The target is a coil-containing protein from an unclassified member of the Caudoviricetes, the tailed phages. The sequence used here may represent a single domain of it.

Target sequence: MATNTDTVFVTWVYANRTFDAMTENGCINFSTSIEELNSSLRAKGYERAGALEWRLKDEQNKTNRI

The binding site lies mainly on the target's β-strands and adjoining loops. It is addressed by an 82-residue helical minibinder.

Starting binder sequence: SKKAAFKLFKELNRKAIEAAKNGDEEAMEKVIEEAKKIAGFEVDESEVEPIEDEELAGIVSKPFNKVNYLMFLFIRKAQAKQ

Predicted complex (target, then binder):
Amino acid sequence: MATNTDTVFVTWVYANRTFDAMTENGCINFSTSIEELNSSLRAKGYERAGALEWRLKDEQNKTNRI
Amino acid sequence: SKKAAFKLFKELNRKAIEAAKNGDEEAMEKVIEEAKKIAGFEVDESEVEPIEDEELAGIVSKPFNKVNYLMFLFIRKAQAKQ
């Protein structure tokens, strides 16, 4: 479950009526609101890398040491 | 592989963004066709909707979202098999 994935893509999932954030290892978050999903991704340490594409910021995830 | 397919979808996503920015319908059709070949199936057009995100005004269109939706379904299918 705790997989290190740098890239996230967002899509609308019709069956669920949600926006899903997908990595190569699966969905890491979803919301009925794209605004809430974007905020959640930023809270998890991602930054927008393109249209519907997000990338994990290295310093927040990898440099968590004293 | 799932990892190899994801990498190919990343490239197609970048091409779809370029096509959408330029209004290049021919390029967009080629990207979608490639995505279908990688996925091995088609999606119902009624399940593909434009995404409205004020941060992305003018880029997110029905054909563009189709690429990401095919990728999503492919990855979910691959996960179901392990």
């Amino acid at each position: 479950m705790a997989t290190n994935t740098d890239t996230v893509f967002v899509t609308w999932v019709y069956a669920n009526r949600t926006f899903d954030a997908m990595t190569e290892n699966g969905c890491i978050n979803f919301s009925t609101s794209i605004e809430e999903l974007n905020s959640s991704l930023r809270a998890k340490g991602y930054e927008r890398a393109g249209a519907l594409e997000w990338r994990l910021k290295d310093e927040q995830n990898k440099t968590n040491r004293i | 592989s799932k990892k190899a397919a994801f990498k190919l979808f990343k490239e197609l996503n970048r091409k779809a963004i370029e096509a959408a920015k330029n209004g290049d319908e021919e390029a967009m059709e080629k990207v979608i066709e490639e995505a279908k070949k990688i996925a091995g199936f088609e999606v119902d057009e009624s399940e593909v909707e434009p995404i409205e995100d004020e941060e992305l005004a003018g880029i997110v269109s029905k054909p563009f979202n189709k690429v990401n939706y095919l990728m999503f379904l492919f990855i979910r299918k691959a996960q179901a098999k392990q």

The target's strands present the aromatic residues F9, W12 and F19, together with T11, V13, M22 and the acidic D20 and E53. Its loops add a polar stretch from T23 to N25 and a nonpolar pair, A51 and L52. Every structure and binding outcome described here comes from computation, not from measurement. Each mutant is made from, and compared with, the best design so far, called the current lead; at first this is the starting binder.

## Mutant 1: E52F

E52 lies in a binder loop and only grazes target I34. Relative to the current lead, E52F is predicted to give an equivalent binder of the target, and it is not kept.

The phenylalanine also just brushes I34, while a few contacts shift elsewhere. A larger hydrophobic side chain probably gains little when it has so little target surface within reach.

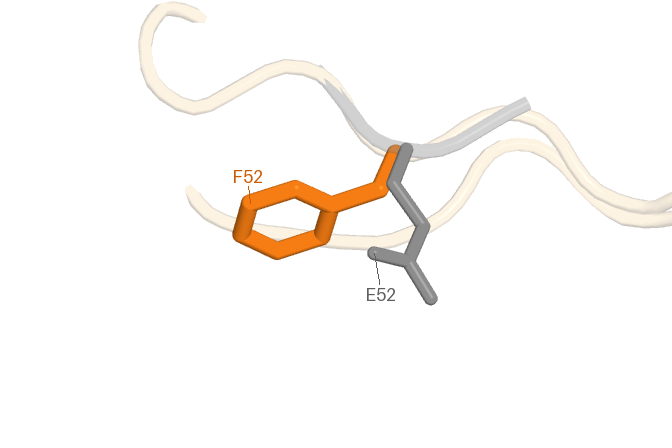
Close-up of E52F, with the old side chain gray and the new one orange; target residues are blue in the close-ups, but none is near enough to appear here. Only one of the repeated predictions is pictured each time, with dashes for its possible hydrogen bonds; the text counts only contacts that most of the models share.

## Mutant 2: M71W

M71, in binder helix 4, rests against target F9. The binder bearing M71W is predicted to engage the target less tightly than the current lead does, so methionine stays.

The mutant cannot be placed reliably on the target, which leaves its contacts unknown. A rigid indole may be unable to fit where the slender, flexible methionine does.

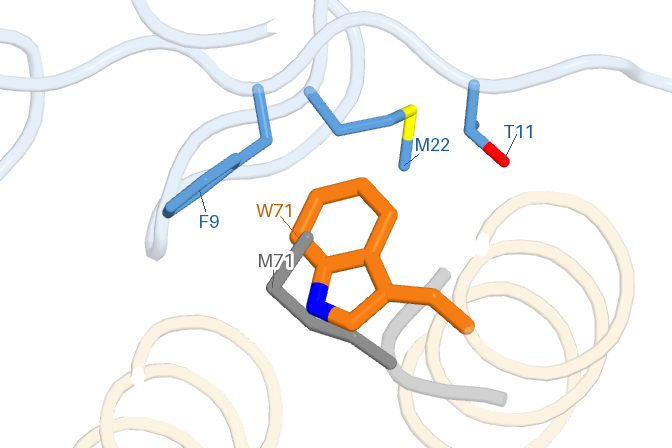
M71W, shown with target F9, T11 and M22.

## Mutant 3: N68Q

N68, also in binder helix 4, forms a hydrogen bond to the backbone of target V10. In the model, N68Q seems to hurt binding, and it is set aside.

No dependable structure of this complex emerges. Glutamine retains the amide but adds a methylene group, and since a strand backbone can hardly move to meet it, the extra length may spoil the hydrogen-bond geometry.

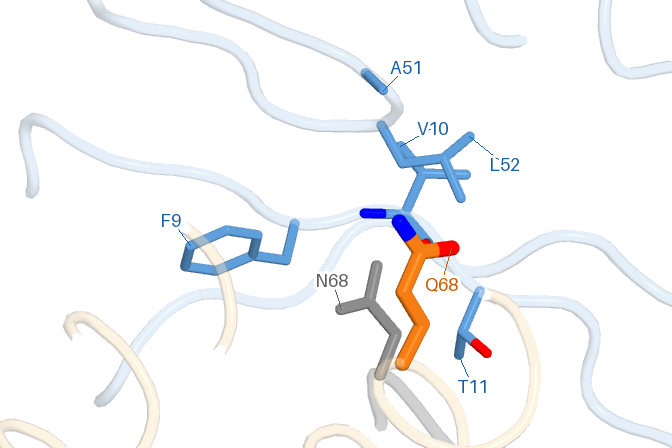
N68Q laid onto the earlier design's pose, with target F9, V10, T11, A51 and L52.

## Mutant 4: K10S

K10, in binder helix 1, lies against target T7 and F9. Relative to the current lead, K10S yields what is computed to be an equally good binder, and the lead is unchanged.

The mutant's binding mode is uncertain, so contacts cannot explain the result. Tolerance of so short a replacement suggests that the lysine makes little net contribution.

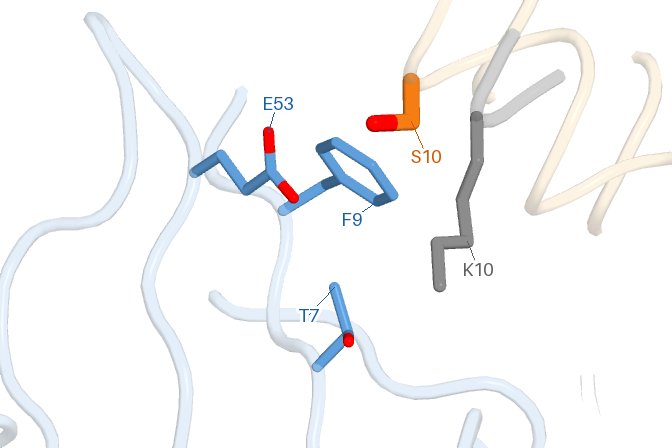
K10S, shown with target T7, F9 and E53.

## Mutant 5: N68W

This mutation puts a large aromatic group in place of binder N68, the hydrogen-bond partner of the target's V10 backbone. The binder bearing N68W is expected to hold the target less tightly than the current lead does, and asparagine is retained.

The model offers no trustworthy arrangement of the two chains. Taken with N68Q, the result suggests that this position suits a short polar side chain that can meet the target backbone.

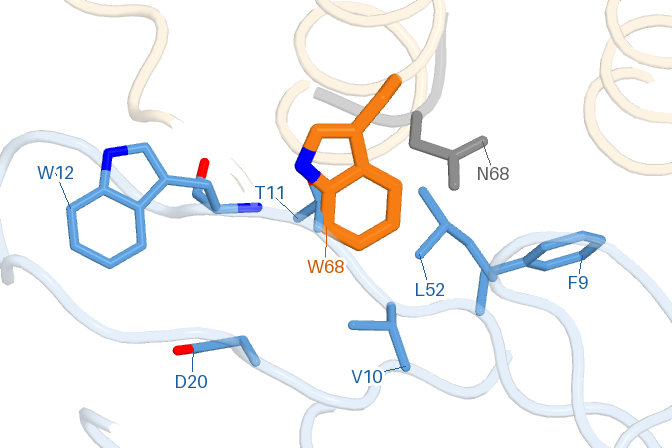
N68W laid onto the earlier design's pose, with target F9, V10, T11, W12, D20 and L52.

## Mutant 6: I51P

I51, in a binder loop, contacts target T11, W12, F19 and L52. In the prediction, I51P seems to help binding, and this mutant becomes the current lead.

The proline keeps only W12 and F19 as partners. Elsewhere, binder F9 now meets target M22, and binder R14 and I17 take up contact with target F9 as binder F6 leaves it. Binder I17 also parts from target A51, and binder E47 from target Y14. Proline restricts backbone rotation, so it may hold the loop in a shape that seats the whole binder better.

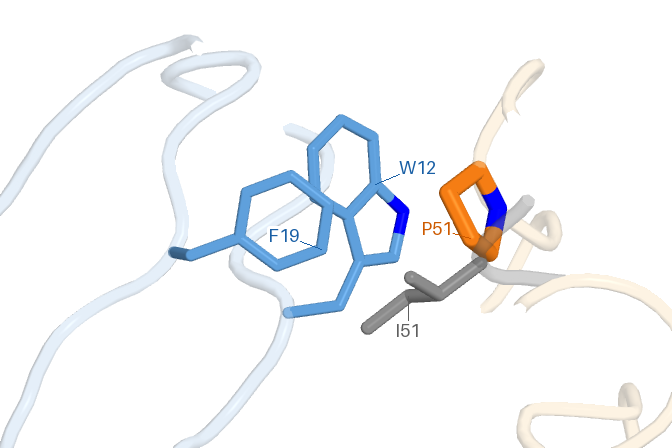
I51P, with the old binder laid onto the new pose beside target W12 and F19.

## Mutant 7: R14Y

R14, in binder helix 1, touches target F9 and forms a salt bridge with target E53. Relative to the current lead, R14Y makes a poorer predicted binder and is dropped.

The tyrosine lies against both residues and hydrogen-bonds to E53. The partners are therefore preserved but the charge pairing is lost, which suggests that a neutral hydroxyl cannot fully replace a cation beside this carboxylate.

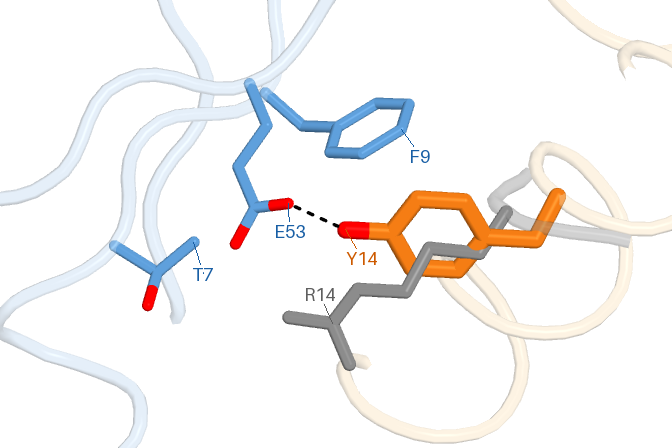
R14Y, shown with target T7, F9 and E53.

## Mutant 8: R76W

R76, in binder helix 4, leans on target M22. The binder bearing R76W is modelled as engaging the target far less tightly than the current lead does, so arginine remains.

There is no reliable complex to inspect. Arginine can offer its aliphatic stem to methionine while leaving its charged tip in water, and the broad tryptophan ring may be unable to adopt a similar position.

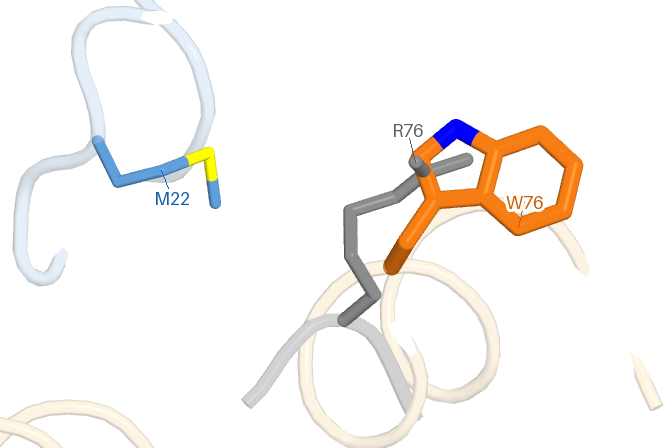
R76W, shown with target M22.

## Mutant 9: I59N

I59, in binder helix 3, makes only glancing contact with target A51. By computation, I59N seems to hurt binding severely, and it is rejected.

The mutant's placement is unresolved, and the slight original contact does not explain so large a loss. Isoleucine may support the binder's own hydrophobic packing, a role for which asparagine, polar and a weak helix former, is ill suited.

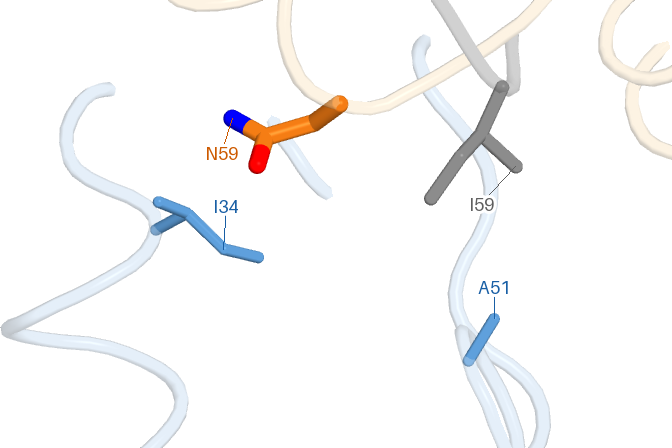
I59N laid onto the earlier design's pose, with target I34 and A51.

## Mutant 10: Q79S

In the current lead, Q79 of binder helix 4 hydrogen-bonds to the backbone of target T23 and E24. Relative to that lead, Q79S is predicted to make a much poorer binder, and it is not carried forward.

The model settles on no convincing bound structure. Serine can also form hydrogen bonds, but it is probably too short to span the gap from the helix to this target loop.

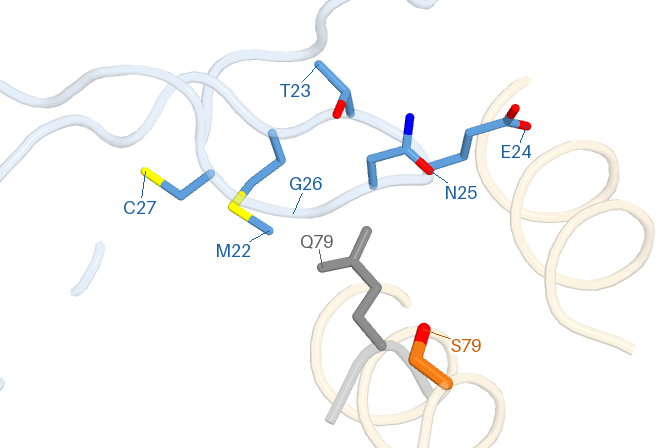
Q79S, shown with the target segment from M22 to C27.

## Mutant 11: V60F

V60, in a binder loop, contacts only target W12 in the current lead. The binder bearing V60F is predicted to engage the target far more tightly, and it becomes the current lead, with I51P retained.

The phenylalanine reaches target W12, F19 and L52. In addition, binder N68 regains its hydrogen bond to the backbone of target V10, and binder I75 its contact with target M22. The ring probably fills a hydrophobic space that valine leaves partly empty, and this may help helix 4 settle against the strands.

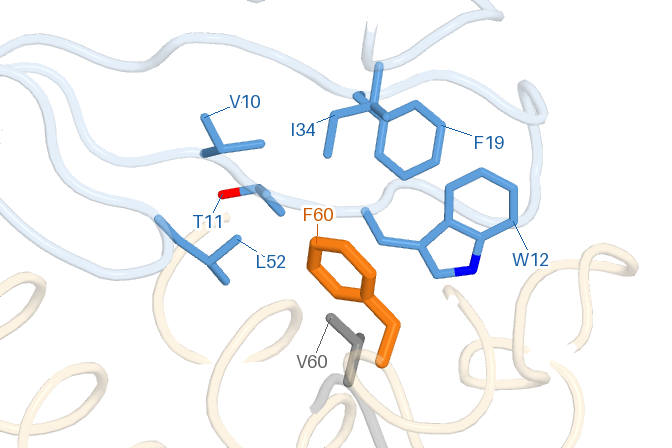
V60F, shown with target V10, T11, W12, F19, I34 and L52.

## Mutant 12: E49L

Binder loop residue E49 lies against target Y14 and uses its backbone to hydrogen-bond to target W12. In the model, E49L seems not to matter for binding, so the lead stands.

Leucine preserves both interactions. The likely explanation is that the hydrogen bond does not involve the side chain, and either residue supplies enough aliphatic surface for the tyrosine.

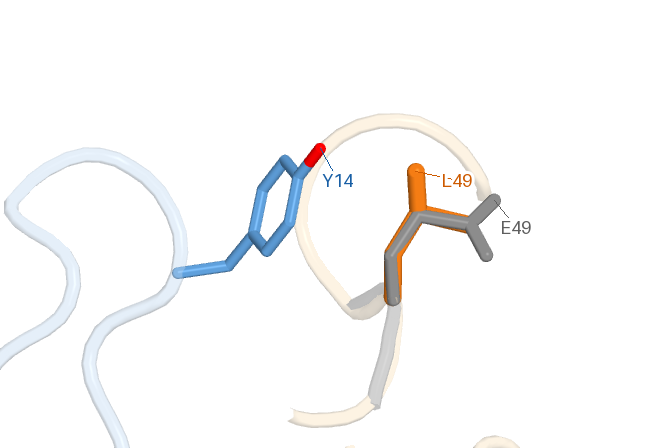
E49L, shown with target Y14.

## Mutant 13: P51F

In the current lead, loop residue P51 rests on target W12. Relative to that lead, P51F gives what is expected to be a far poorer binder, and proline stays.

The phenylalanine touches target F19 as well as W12, and binder F9 and N68 gain interactions with target T11. However, binder E49 loses its backbone hydrogen bond to W12, binder K10 and I17 leave target T7 and A51 respectively, and binder E55 approaches the like-charged target E35. Added bulk and the loss of proline's constraint probably reshape the loop, at a cost the new contacts cannot repay.

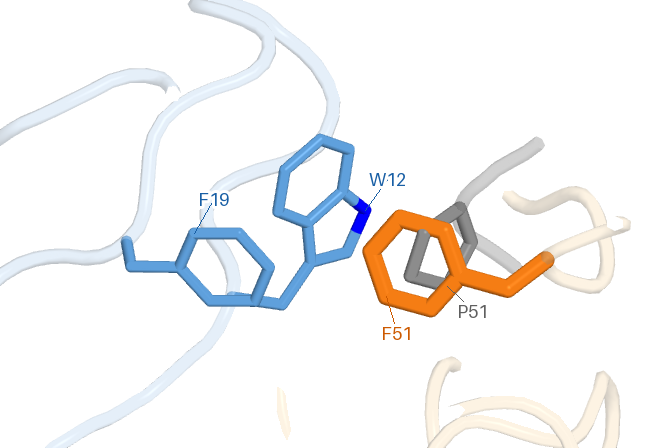
P51F, shown with target W12 and F19.

## Mutant 14: F72K

F72, in binder helix 4, covers target T11, V13 and M22. The binder bearing F72K is computed to engage the target less tightly than the current lead does, and the mutation is discarded.

The lysine hydrogen-bonds to T11, forms a salt bridge with target D20 and still touches M22. Binder F60 gains contact with target V10 and T11, but binder N68 loses its bonds to the backbone of target V10 and W12, and binder I17 leaves target A51. The new polar interactions, which must compete with water, apparently do not make up for the lost aromatic packing and backbone bonds.

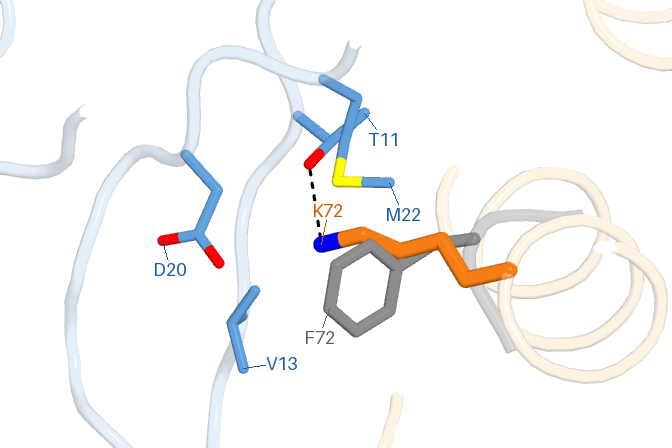
F72K, shown with target T11, V13, D20 and M22.

## Mutant 15: K10V

Binder K10, in helix 1, still lies against target T7 and F9. In the prediction, K10V seems to help binding, and it joins I51P and V60F in a new current lead.

The valine only skims target N4, T7 and F9, and binder R14 now sits near the like-charged target R55, so the contacts do not account for the gain. Since serine made no clear difference here in an earlier lead, removing the lysine may not be enough; a compact nonpolar group may be what suits this spot.

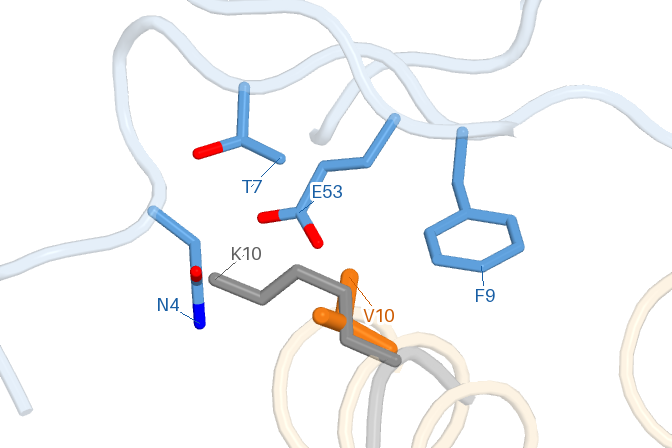
K10V, shown with target N4, T7, F9 and E53.

## Mutant 16: A27G

A27, in binder helix 2, has no consistent contact with the target. Relative to the current lead, A27G makes an equivalent binder by prediction and is not adopted.

Glycine likewise finds no steady partner. Although it tends to destabilize helices, any such effect here appears too small or too remote to disturb the interface.

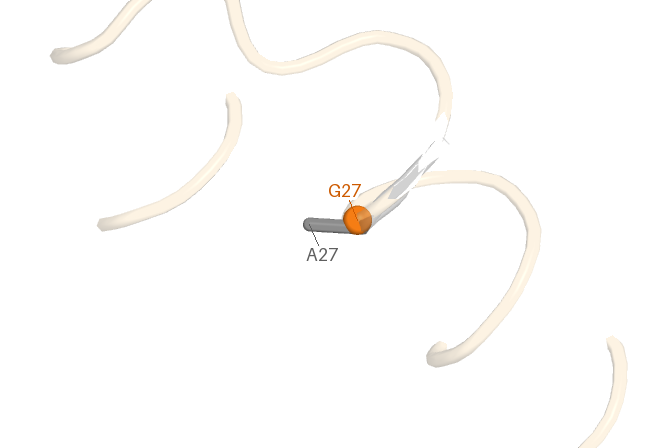
A27G, with no target residue near enough to be drawn.

## Mutant 17: F60M

Binder loop residue F60 sits among target W12, F19 and L52. The binder bearing F60M is predicted to hold the target less tightly than the current lead does, so phenylalanine is kept.

Methionine reaches W12 and L52 but not F19, which binder P51 now touches. Binder I59 also loses its contact with target L52. A flexible, narrow side chain probably fills this aromatic-lined space less completely than a flat ring does.

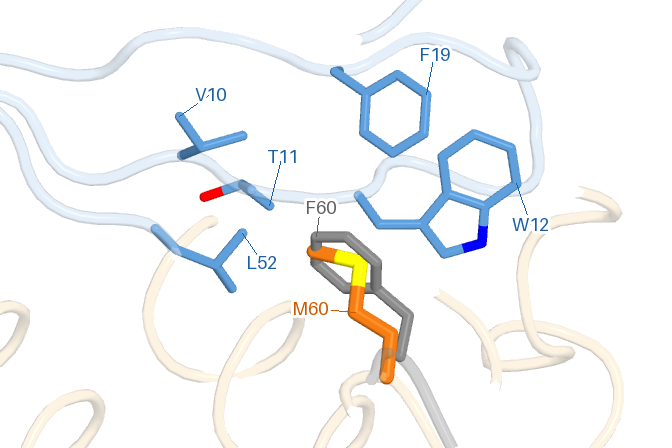
F60M, shown with target V10, T11, W12, F19 and L52.

## Mutant 18: F60V

This mutation restores the starting valine in place of binder F60, the ring that spans target W12, F19 and L52. In the model, F60V seems to hurt binding greatly, and the lead is unchanged.

Valine touches W12 alone, and binder I59 again parts from target L52. The predicted order of phenylalanine, methionine and valine follows how much of this hydrophobic patch each one covers, which supports packing as the explanation.

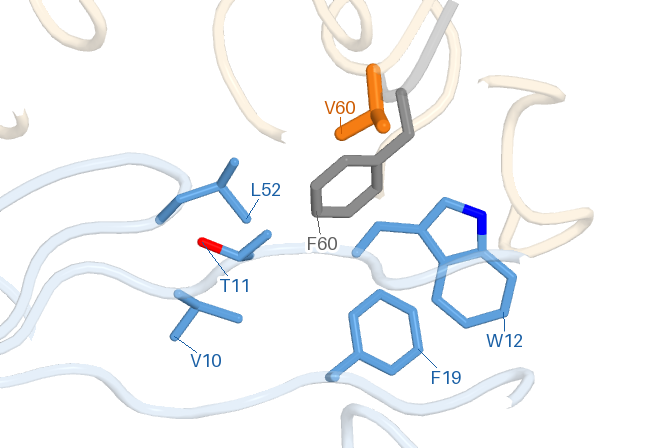
F60V, shown with target V10, T11, W12, F19 and L52.

## Mutant 19: F6H

F6, in binder helix 1, nestles among target N4, T7, M22, T23 and E24. Relative to the current lead, F6H is predicted to make a far poorer binder, and it is not kept.

The resulting complex is too uncertain to interpret. Histidine is also aromatic, but it is smaller and more polar, so it may fill the site less well and cost more to remove from water.

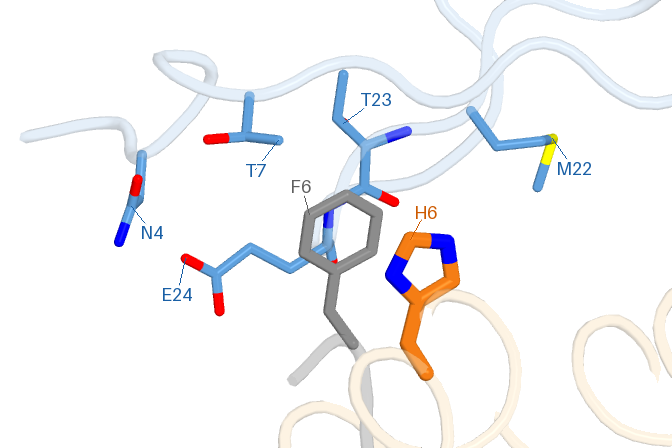
F6H, shown with target N4, T7, M22, T23 and E24.

## The final design

The best design overall is mutant 15, which carries K10V, I51P and V60F. It is predicted to bind far better than the starting binder, and its interface is modelled with confidence.

Final binder sequence: SKKAAFKLFVELNRKAIEAAKNGDEEAMEKVIEEAKKIAGFEVDESEVEPPEDEELAGIFSKPFNKVNYLMFLFIRKAQAKQ

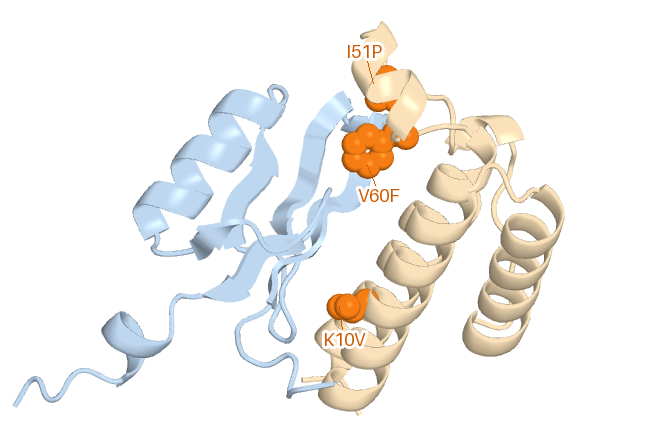
The whole final complex, with the target pale blue, the binder pale orange and the side chains that differ from the start as orange spheres.

## What the target asks of a binder

The predictions favor phenylalanine at three binder positions: 60, against target W12, F19 and L52; 72, over target T11, V13 and M22; and 6, beside target T7 and the stretch from M22 to E24. They also favor polar side chains of suitable length and charge. Binder N68 and Q79 supply amides that reach the target backbone, and binder R14 supplies a positive charge for target E53.

Around these anchors, the predictions prefer proline at binder position 51, compact valine at 10, hydrophobic isoleucine at 59, and the flexible methionine and arginine at 71 and 76. Binder positions 27, 49 and 52 each tolerate the one substitution tried.

The changes to avoid, on this computed evidence, are smaller or more polar replacements for the aromatic anchors, bulky rings at 51, 68, 71 or 76, a longer amide at 68, a short side chain at 79, a polar one at 59, and loss of the charge at 14. A new contact is best judged together with what it displaces, since several mutants gain interactions and are still predicted to bind less well.